Editing a nanobody against a transporter-associated domain

The target, from a transporter-associated domain-containing protein of Enterobacterales: MLEAIAGEFPDEDETPDIIADGDGWLVKGGADLHSLEQALDCQELVSPTADYASLAGMLLSHSGHMPTAGDVVELHNLRFEIIEVSDYRIELVRITKLSDELEV

The starting binder, a nanobody (VHH): EVQLVESGGGLVKPGGSLRLSCAASGFSVGDNAMFWFRQAPGKEREFVSAISRSGVLFYADSVKGRFTISRDNAKNSLYLQMNSLRAEDTAVYYCVTLLRIFDRGNFYWGQGTLVTVSS

The predicted pose of the binder on its target:
């Protein structure tokens, strides 16, 4: 059993789906929405009626088409900035909260 | 083998400038998203800037207008021009890329270069 040595060196396991990055998060498109809600401390991303379970699925359902790098989607008081896409996949999204002046 | 080697860090006074470089090997800088991250002592690492494979630029709000990311595909290198440096910019700066191996995207990190902004 080698679990005690995992993660001893920084940056060796830099493949998580959700990475906190200061005032935001860097998130792979395939990240699970339940996990994303936990990381963001929100409850607005998982929908009981939705047929999607991933960040990419939610964004595609909202947009109705594949986005391009640089596109921004704003919903649930979050800003989703598309960093990278492949031919048929949202690869990476940067998420920040819209927060500063939006709550009146 | 994927390698990212940062250089150009050092000690600089507030208001000064530095230019960081990252030499990449084992993949093409122009075909992949490239990133700068930083980590101050005792803090979590944070996003600084990115350039997508298509050349779209991204910046954290804290550095927007002061830092400029760029790349040179012929030299397979990534750069960060840092102007108007502040004490809070003190950190180890990392060059990072996202590469797909088989069906998984993995982040690859350089060793980092230290930037110290102090009077």
């Amino acid at each position: 059993m080698l679990e005690a040595i995992a993660g001893e060196f920084p940056d060796e396991d830099e493949t998580p789906d959700i990475i906190a990055d200061g005032d935001g998060w860097l998130v792979k498109g395939g990240a699970d929405l339940h996990s994303l809600e936990q990381a963001l401390d929100c409850q607005e991303l998982v929908s009981p009626t939705a047929d999607y379970a991933s960040l990419a699925g939610m964004l595609l359902s909202h947009s109705g088409h594949m986005p391009t790098a640089g596109d921004v989607v704003e919903l649930h008081n979050l800003r989703f900035e598309i960093i990278e896409v492949s031919d048929y996949r949202i690869e990476l999204v940067r998420i920040t909260k819209l927060s500063d002046e939006l709550e009146v | 083998e994927v390698q990212l080697v940062e250089s150009g860090g050092g000690l600089v006074k507030p208001g000064g400038s530095l230019r960081l470089s990252c030499a990449a090997s084992g993949f093409s800088v122009g075909d992949n998203a490239m990133f700068w991250f930083r980590q101050a002592p005792g803090k979590e690492r944070e996003f600084v800037s990115a350039i997508s494979r298509s050349g779209v630029l991204f910046y954290a709000d804290s550095v927007k207008g002061r830092f400029t990311i760029s790349r040179d595909n012929a030299k397979n290198s990534l750069y960060l021009q840092m102007n108007s440096l502040r004490a809070e910019d003190t950190a180890v700066y990392y060059c990072v890329t996202l590469l797909r191996i088989f069906d998984r995207g993995n982040f690859y990190w350089g060793q980092g270069t230290l930037v110290t902004v102090s009077s």

Every structure and binding effect described here is computed, not measured. Residues are numbered sequentially along each chain, not by an antibody scheme.

The site consists mostly of target strands, where hydrophobic I19, L26, I83 and L92 lie among charged residues such as K28, E81, E84, R89 and E91. Target loops add E14, T15, D21 and A69. The nanobody meets this surface with its three binding loops, CDR1 to CDR3, and part of its framework. Each candidate is made from the running best, initially the starting binder, and compared with it.

1. Problem: Binder F58, in CDR2, rests against target G70, E81, I82 and I83. Does F58Y make this a better binder? Solution: No, a far worse one by prediction. Tyrosine keeps those contacts and adds hydrogen bonds to the target backbone at G70, I82 and I83, so the contacts do not explain the loss.

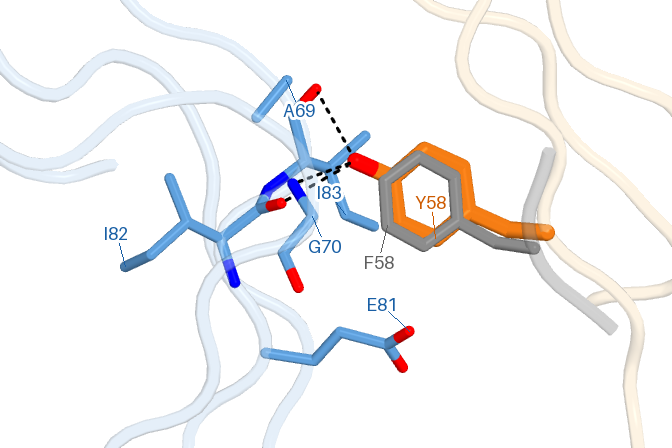
F58Y beside target G70, E81, I82 and I83, with the old side chain gray, the new one orange and target residues blue. In every panel, a dashed line is a polar contact in that particular model; the text goes by what most predictions agree on, which may be fewer bonds.

2. Problem: Binder R100, in CDR3, forms a salt bridge with target E91 but lies near the target's positive R89. How does R100H look for binding? Solution: Unremarkable, with predicted binding about the same, so R100 stays. Histidine hydrogen-bonds to E91, and losing the repulsion may offset losing the salt bridge.

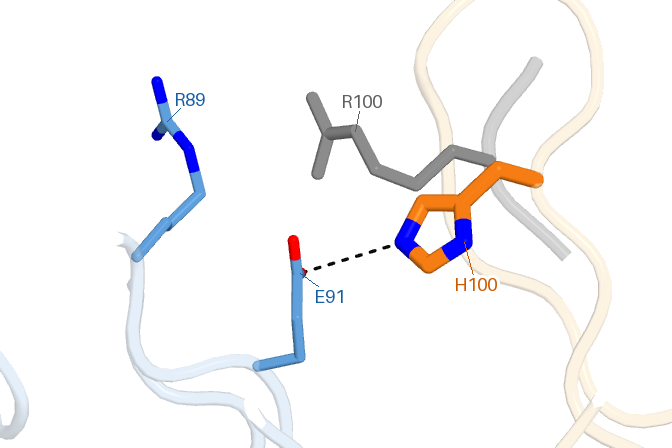
R100H with target R89 and E91.

3. Problem: In CDR1, binder A33 touches target E84, and F35 touches target I83 and L92. What does A33K + F35Y do to recognition? Solution: Predicted recognition suffers badly. No reliable binding arrangement emerges. The larger, more polar side chains may crowd the strands, though neither edit can be blamed alone.

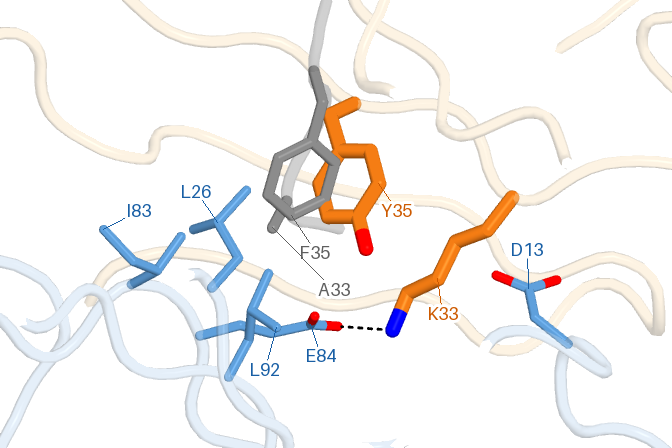
A33K + F35Y near target I83, E84 and L92.

4. Problem: Binder A50, in CDR2, grazes target I83, while the backbone of G105, in CDR3, hydrogen-bonds to target K28. Would you keep A50D + G105Q or drop it? Solution: Drop it; predicted binding suffers greatly. The binder's placement becomes uncertain. A charge beside hydrophobic I83 could be costly, but the glutamine may also contribute.

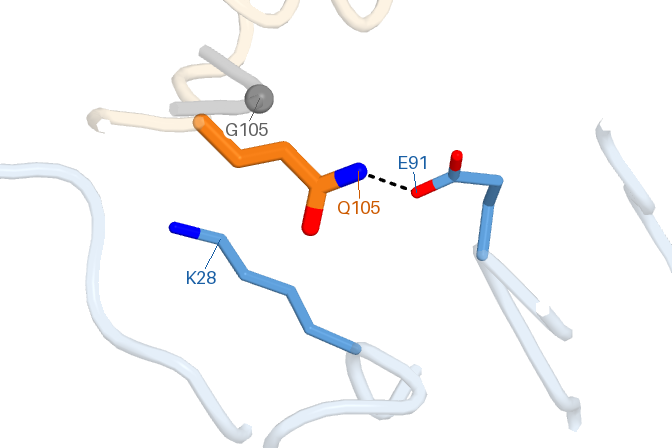
G105Q with target K28 and E91.

5. Problem: The ring of binder F58 spans target G70 and E81 through I83. Does F58M make a better binder? Solution: No, it is predicted to be much worse. Methionine retains only I83, and binder framework residue F47 loses its backbone hydrogen bond with target D21. A flexible chain apparently cannot replace the broad, flat ring.

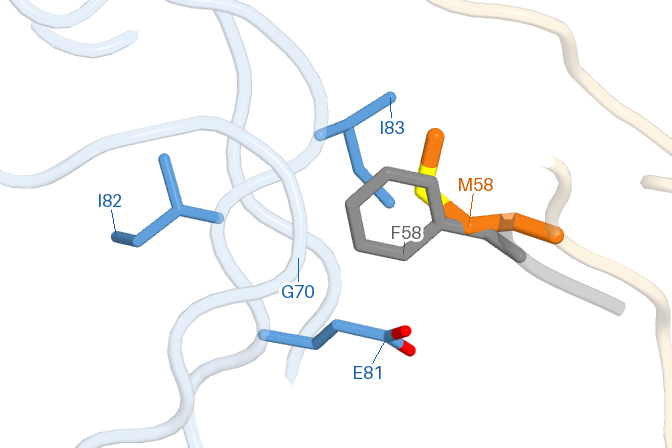
F58M against target G70, E81, I82 and I83.

6. Problem: In CDR3, binder N106 touches target T15, and F107 lies against target I19, L26 and L92. How does N106D + F107L look? Solution: Promising: predicted binding improves, and this becomes the running best. The binder shifts. Its D106 touches target E14, hydrogen-bonds to the side chain and backbone of T15, and forms a salt bridge with target K28. Binder L107 gives up the hydrophobic contacts and bonds to T15 through its own backbone. Binder R104 also pairs with E14, while binder D61 escapes the like charge of target D23. Better polar matching probably helps, although the two edits cannot be separated.

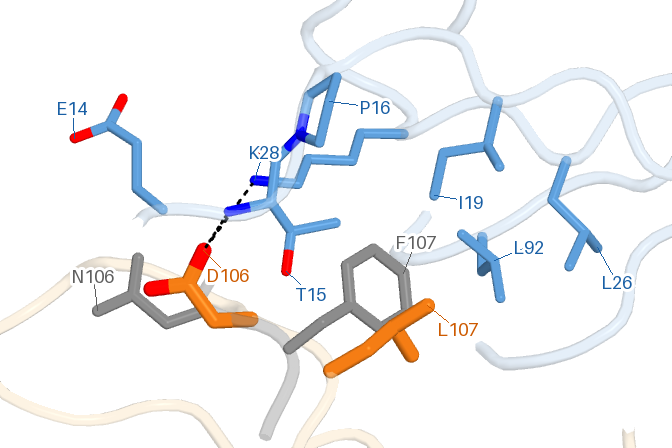
N106D + F107L among target E14, T15, I19, L26, K28 and L92.

7. Problem: Binder S52, in CDR2, skims target A69, I83 and E84, and binder F58 covers target G70 and E81 through I83. How does S52N + F58Y affect recognition? Solution: Recognition is predicted to suffer severely. There is no dependable complex to inspect, but F58Y has already lost alone and may be enough to explain this.

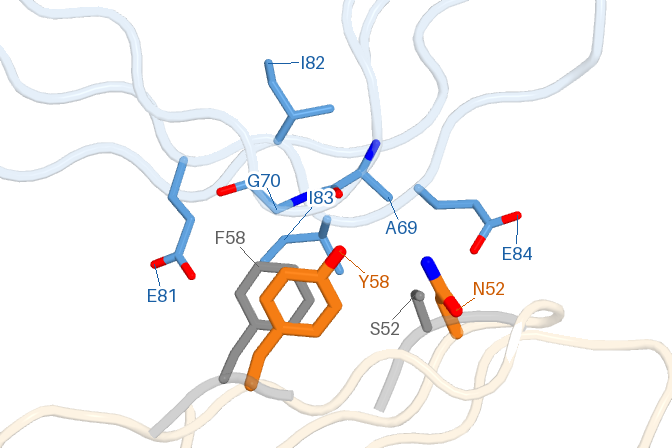
S52N + F58Y near target A69, G70 and E81 through E84.

8. Problem: Binder F58 lies along the target's I83 strand, and binder R100 contacts target R89 and pairs with E91. Would you keep F58R + R100E? Solution: Drop it; computed binding falls steeply. The binder finds no convincing position. Plausibly, charge is unwelcome where the ring sat, and glutamate repels target E91.

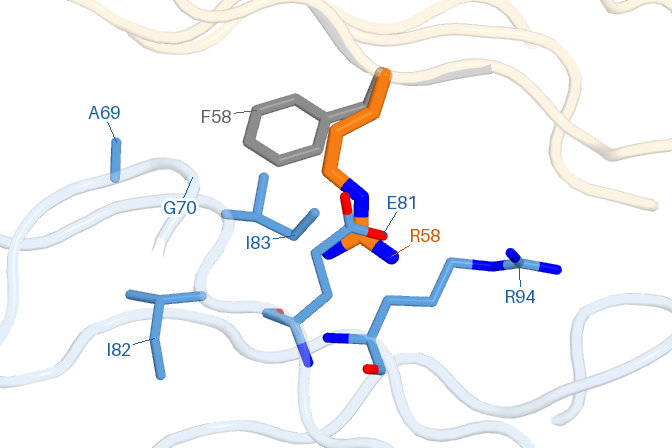
F58R, laid onto the earlier design's pose, with target G70, E81, I83 and R94.

9. Problem: Binder S52 lightly meets target A69, I83 and E84, while binder F58 rests on the I83 strand. Does S52H + F58S make a better binder? Solution: No, a far worse one in the prediction. The modelled arrangement is unreliable. Serine probably leaves the ring's space empty, and histidine may add bulk where there is little room.

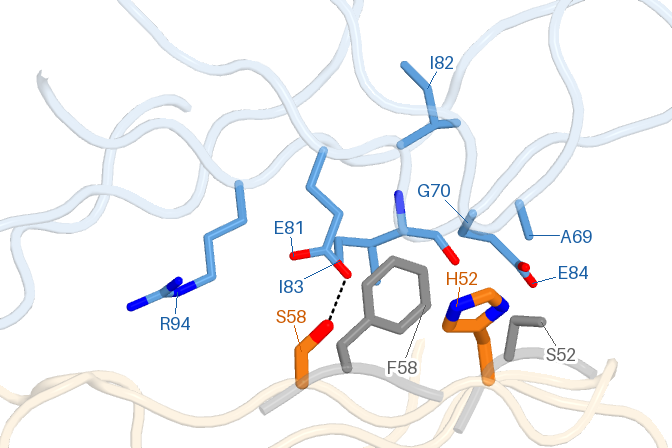
S52H + F58S beside target A69, G70 and E81 through E84.

10. Problem: Binder S52 brushes target A69, I83 and E84, and binder D106 bonds with target T15 and K28. How does S52V + D106S look for binding? Solution: Poor; predicted binding deteriorates sharply. Valine settles against I83, but serine only grazes target E14 and K28. The binder shifts, and its F47 and R53 lose backbone hydrogen bonds to target D21 and E84, respectively. The lost polar links likely outweigh the hydrophobic gain.

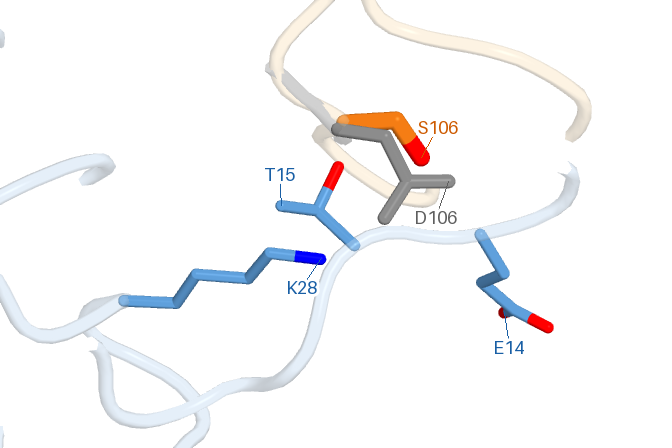
D106S with target E14, T15 and K28, the old binder laid onto the new pose.

11. Problem: Binder L57, in CDR2, has no consistent contact with the target. What is the effect of L57T on recognition? Solution: Predicted recognition improves, and L57T joins the running best. Threonine has no lasting target partner either, so contacts do not explain the gain. An effect on the shape of CDR2 is one possibility.

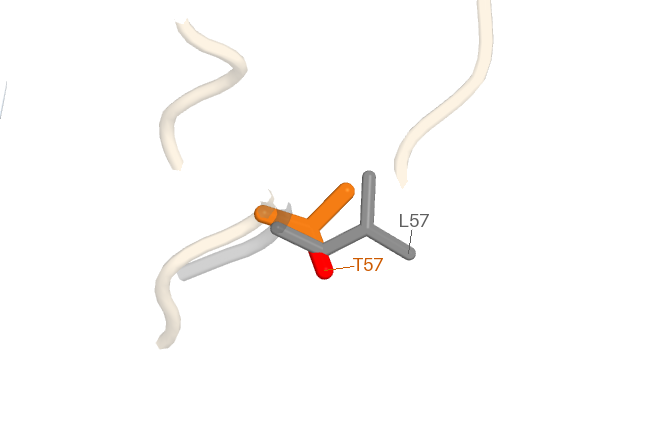
L57T, with no target residue close enough to be drawn.

12. Problem: Binder S52 skims target A69, I83 and E84, and binder L107 touches and hydrogen-bonds to target T15. Would you keep S52A + L107Y or drop it? Solution: Drop it; modelled binding suffers heavily. Alanine keeps the light contacts, while tyrosine reaches target I19 and K28 but loses the backbone bond to T15. Binder D106 and F47 also lose their bonds to the target backbone. The larger ring may be prying these links apart, though S52A could share the blame.

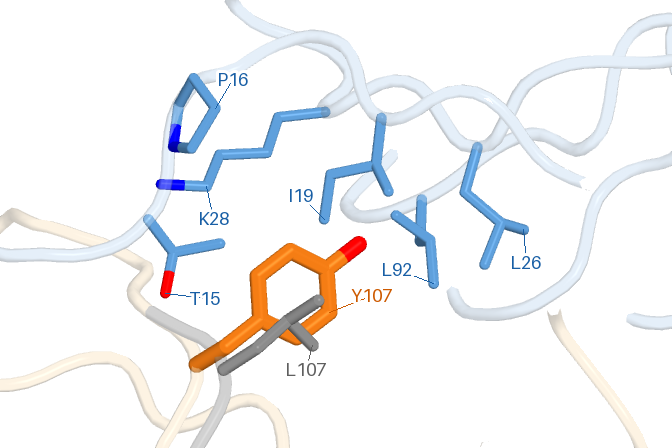
L107Y among target T15, I19 and K28.

13. Problem: Binder A50 makes only glancing contact with target I83. Does A50I make a better binder? Solution: No, it is expected to be far worse. No trustworthy complex is found. Since the candidate carrying aspartate here also lost, the likely problem is size, even for a hydrophobic side chain.

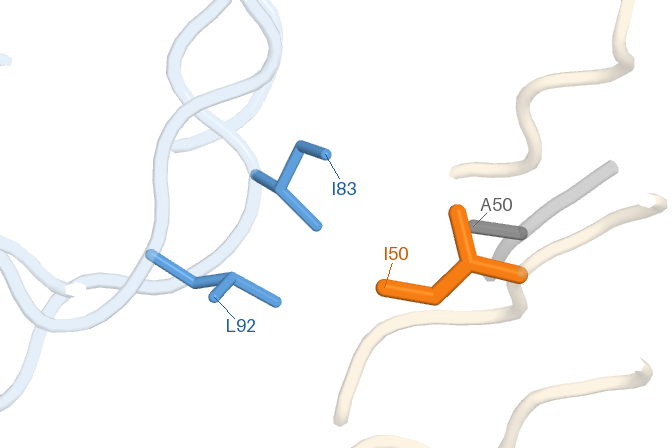
A50I near target I83 and L92.

14. Problem: Binder R53, in CDR2, hydrogen-bonds with target E84 and V85 and touches S86. Binder F58 now covers target A69 along with its original partners. How does R53N + F58L look? Solution: Poor; predicted binding deteriorates greatly. The binder cannot be placed with confidence, perhaps because shortening both side chains loosens CDR2 all along this target strand.

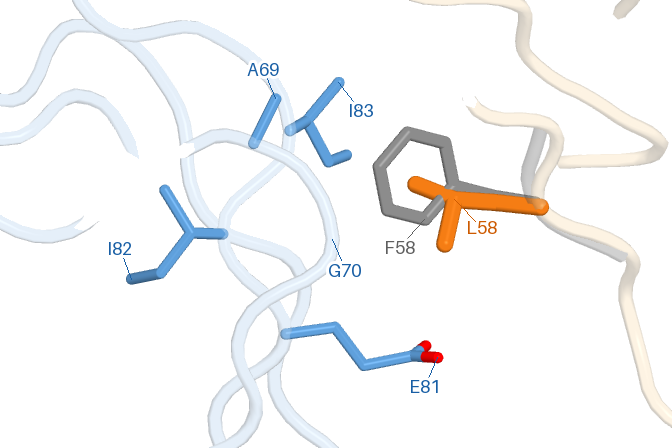
F58L beside target A69, G70, E81, I82 and I83.

15. Problem: In CDR3, binder L98 touches target L92, and binder R104 forms a salt bridge with target E14. What does L98V + R104L mean for recognition? Solution: Computed recognition suffers badly. Valine still touches L92, while leucine leaves E14 and makes a backbone hydrogen bond to target K28. The binder shifts, and its A33, F35 and F37 lose target E84, I83 and L26, respectively. That wider disturbance may matter more than the salt bridge.

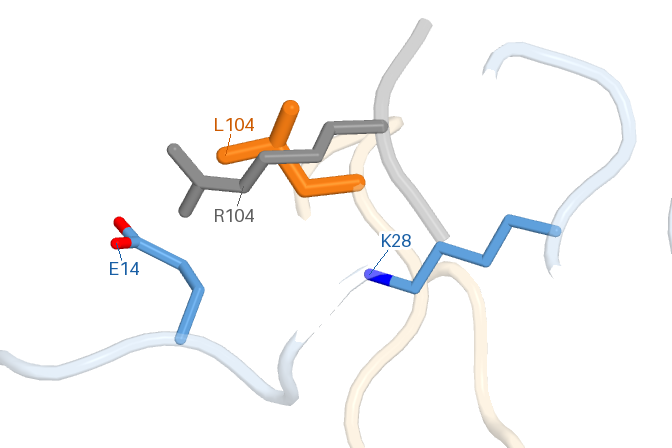
R104L with target E14 and K28.

16. Problem: Binder F58 covers the patch around target I83, and binder D106 bonds with target T15 and K28. Is F58L + D106H one to keep? Solution: Drop it; binding is predicted to be far weaker. No clear binding arrangement remains, plausibly because the pair disturbs the holds of CDR2 and CDR3 at once.

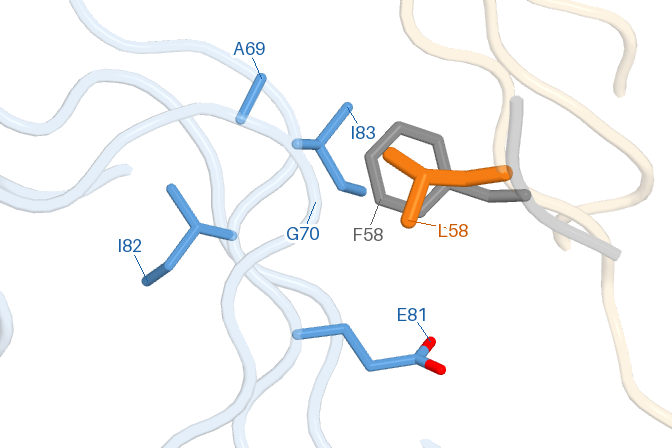
F58L near target A69, G70 and E81 through I83.

17. Problem: Binder A33 sits against target E84. Does A33N make a better binder? Solution: No, a much worse one by prediction. Asparagine gains a hydrogen bond to E84, but the binder shifts. Its R53 trades hydrogen bonds with target E84 and V85 for a salt bridge to E84, and its F35 moves from target I83 to L26. Together with the A33K candidate, this suggests there is room only for a small residue.

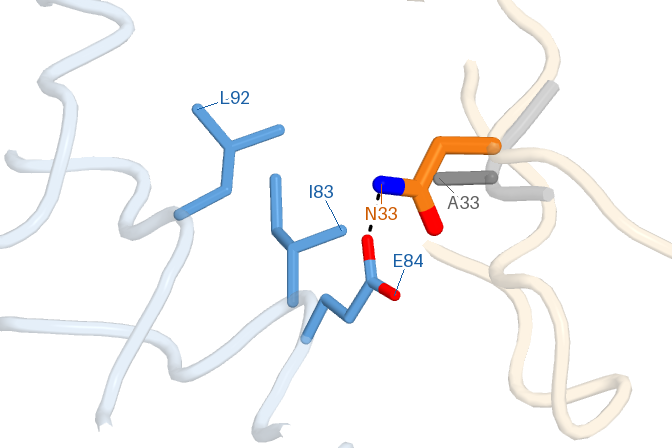
A33N with target I83, E84 and L92.

18. Problem: Binder V56, in CDR2, touches target A69, and binder G105 hydrogen-bonds through its backbone to target K28. How does V56K + G105L look for binding? Solution: Promising: predicted binding improves, and both edits enter the running best. Lysine keeps the A69 contact, while leucine keeps the backbone bond and lies against target K28 and E91. Binder R53 gains a salt bridge to target E84, though binder R104 and D106 lose theirs. Leucine may fill spare space, and lysine may suit this acidic target, but neither is tested alone.

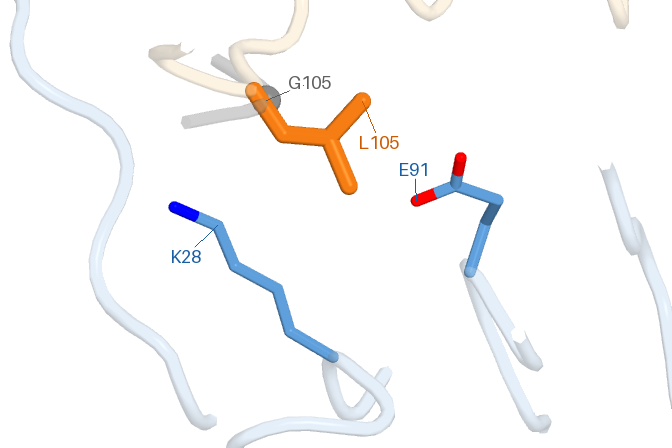
G105L beside target K28 and E91.

19. Problem: Binder F58 contacts target A69, G70, E81, I82 and I83. How does F58L by itself affect recognition? Solution: Predicted recognition suffers, so F58 stays. Leucine holds only E81, and binder K64 comes near the like charge of target R79. As with methionine, a hydrophobic side chain without the ring seems unable to cover the patch.

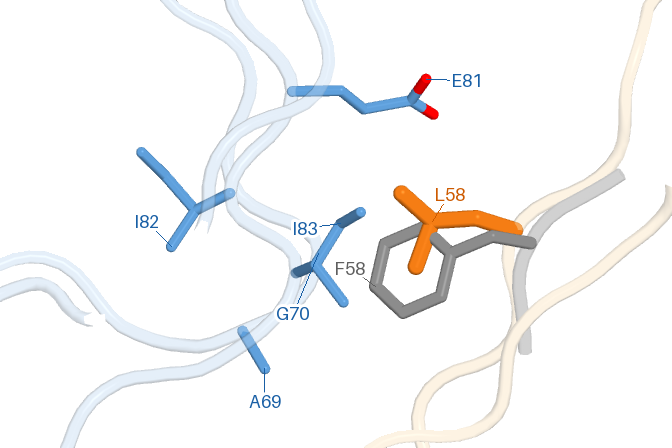
F58L with target A69, G70, E81, I82 and I83.

The overall best is candidate 18, which carries V56K + L57T + G105L + N106D + F107L. It is predicted to bind far better than the starting binder, and its interface is modelled with confidence.

Its sequence: EVQLVESGGGLVKPGGSLRLSCAASGFSVGDNAMFWFRQAPGKEREFVSAISRSGKTFYADSVKGRFTISRDNAKNSLYLQMNSLRAEDTAVYYCVTLLRIFDRLDLYWGQGTLVTVSS

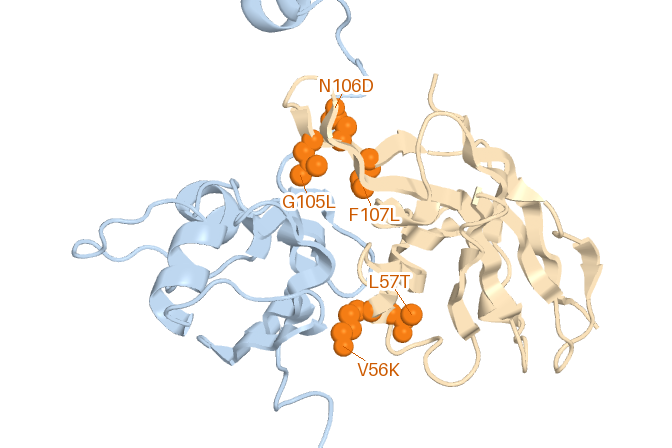
The whole final complex, with the target pale blue, the binder pale orange and side chains that differ from the start as orange spheres.

What does this target want from a binder? The predictions favor phenylalanine at binder position 58, spread across target A69, G70 and E81 through I83. Tyrosine, methionine and leucine each do worse as single edits. The best design also keeps binder F35 on target I83 and L92, L98 on target L92, F37 on target L26, and the backbone of F47 bonded to target D21. Its R53 and R100 pair with target E84 and E91, although histidine does about as well at 100.

In CDR3, the predictions favor leucine at 105 against target K28 and E91, followed by aspartate and leucine, which hydrogen-bond to target T15. In CDR2, they favor lysine at 56 and threonine at 57. Only the threonine shows its benefit alone, since the others arrive in pairs.

The predictions argue against enlarging binder A33 or A50. They also favor leaving S52, R104 and D106 in place, though these are replaced only alongside other edits. Above all, they discourage gaining a contact at the expense of existing backbone hydrogen bonds or coverage of the target's hydrophobic strands.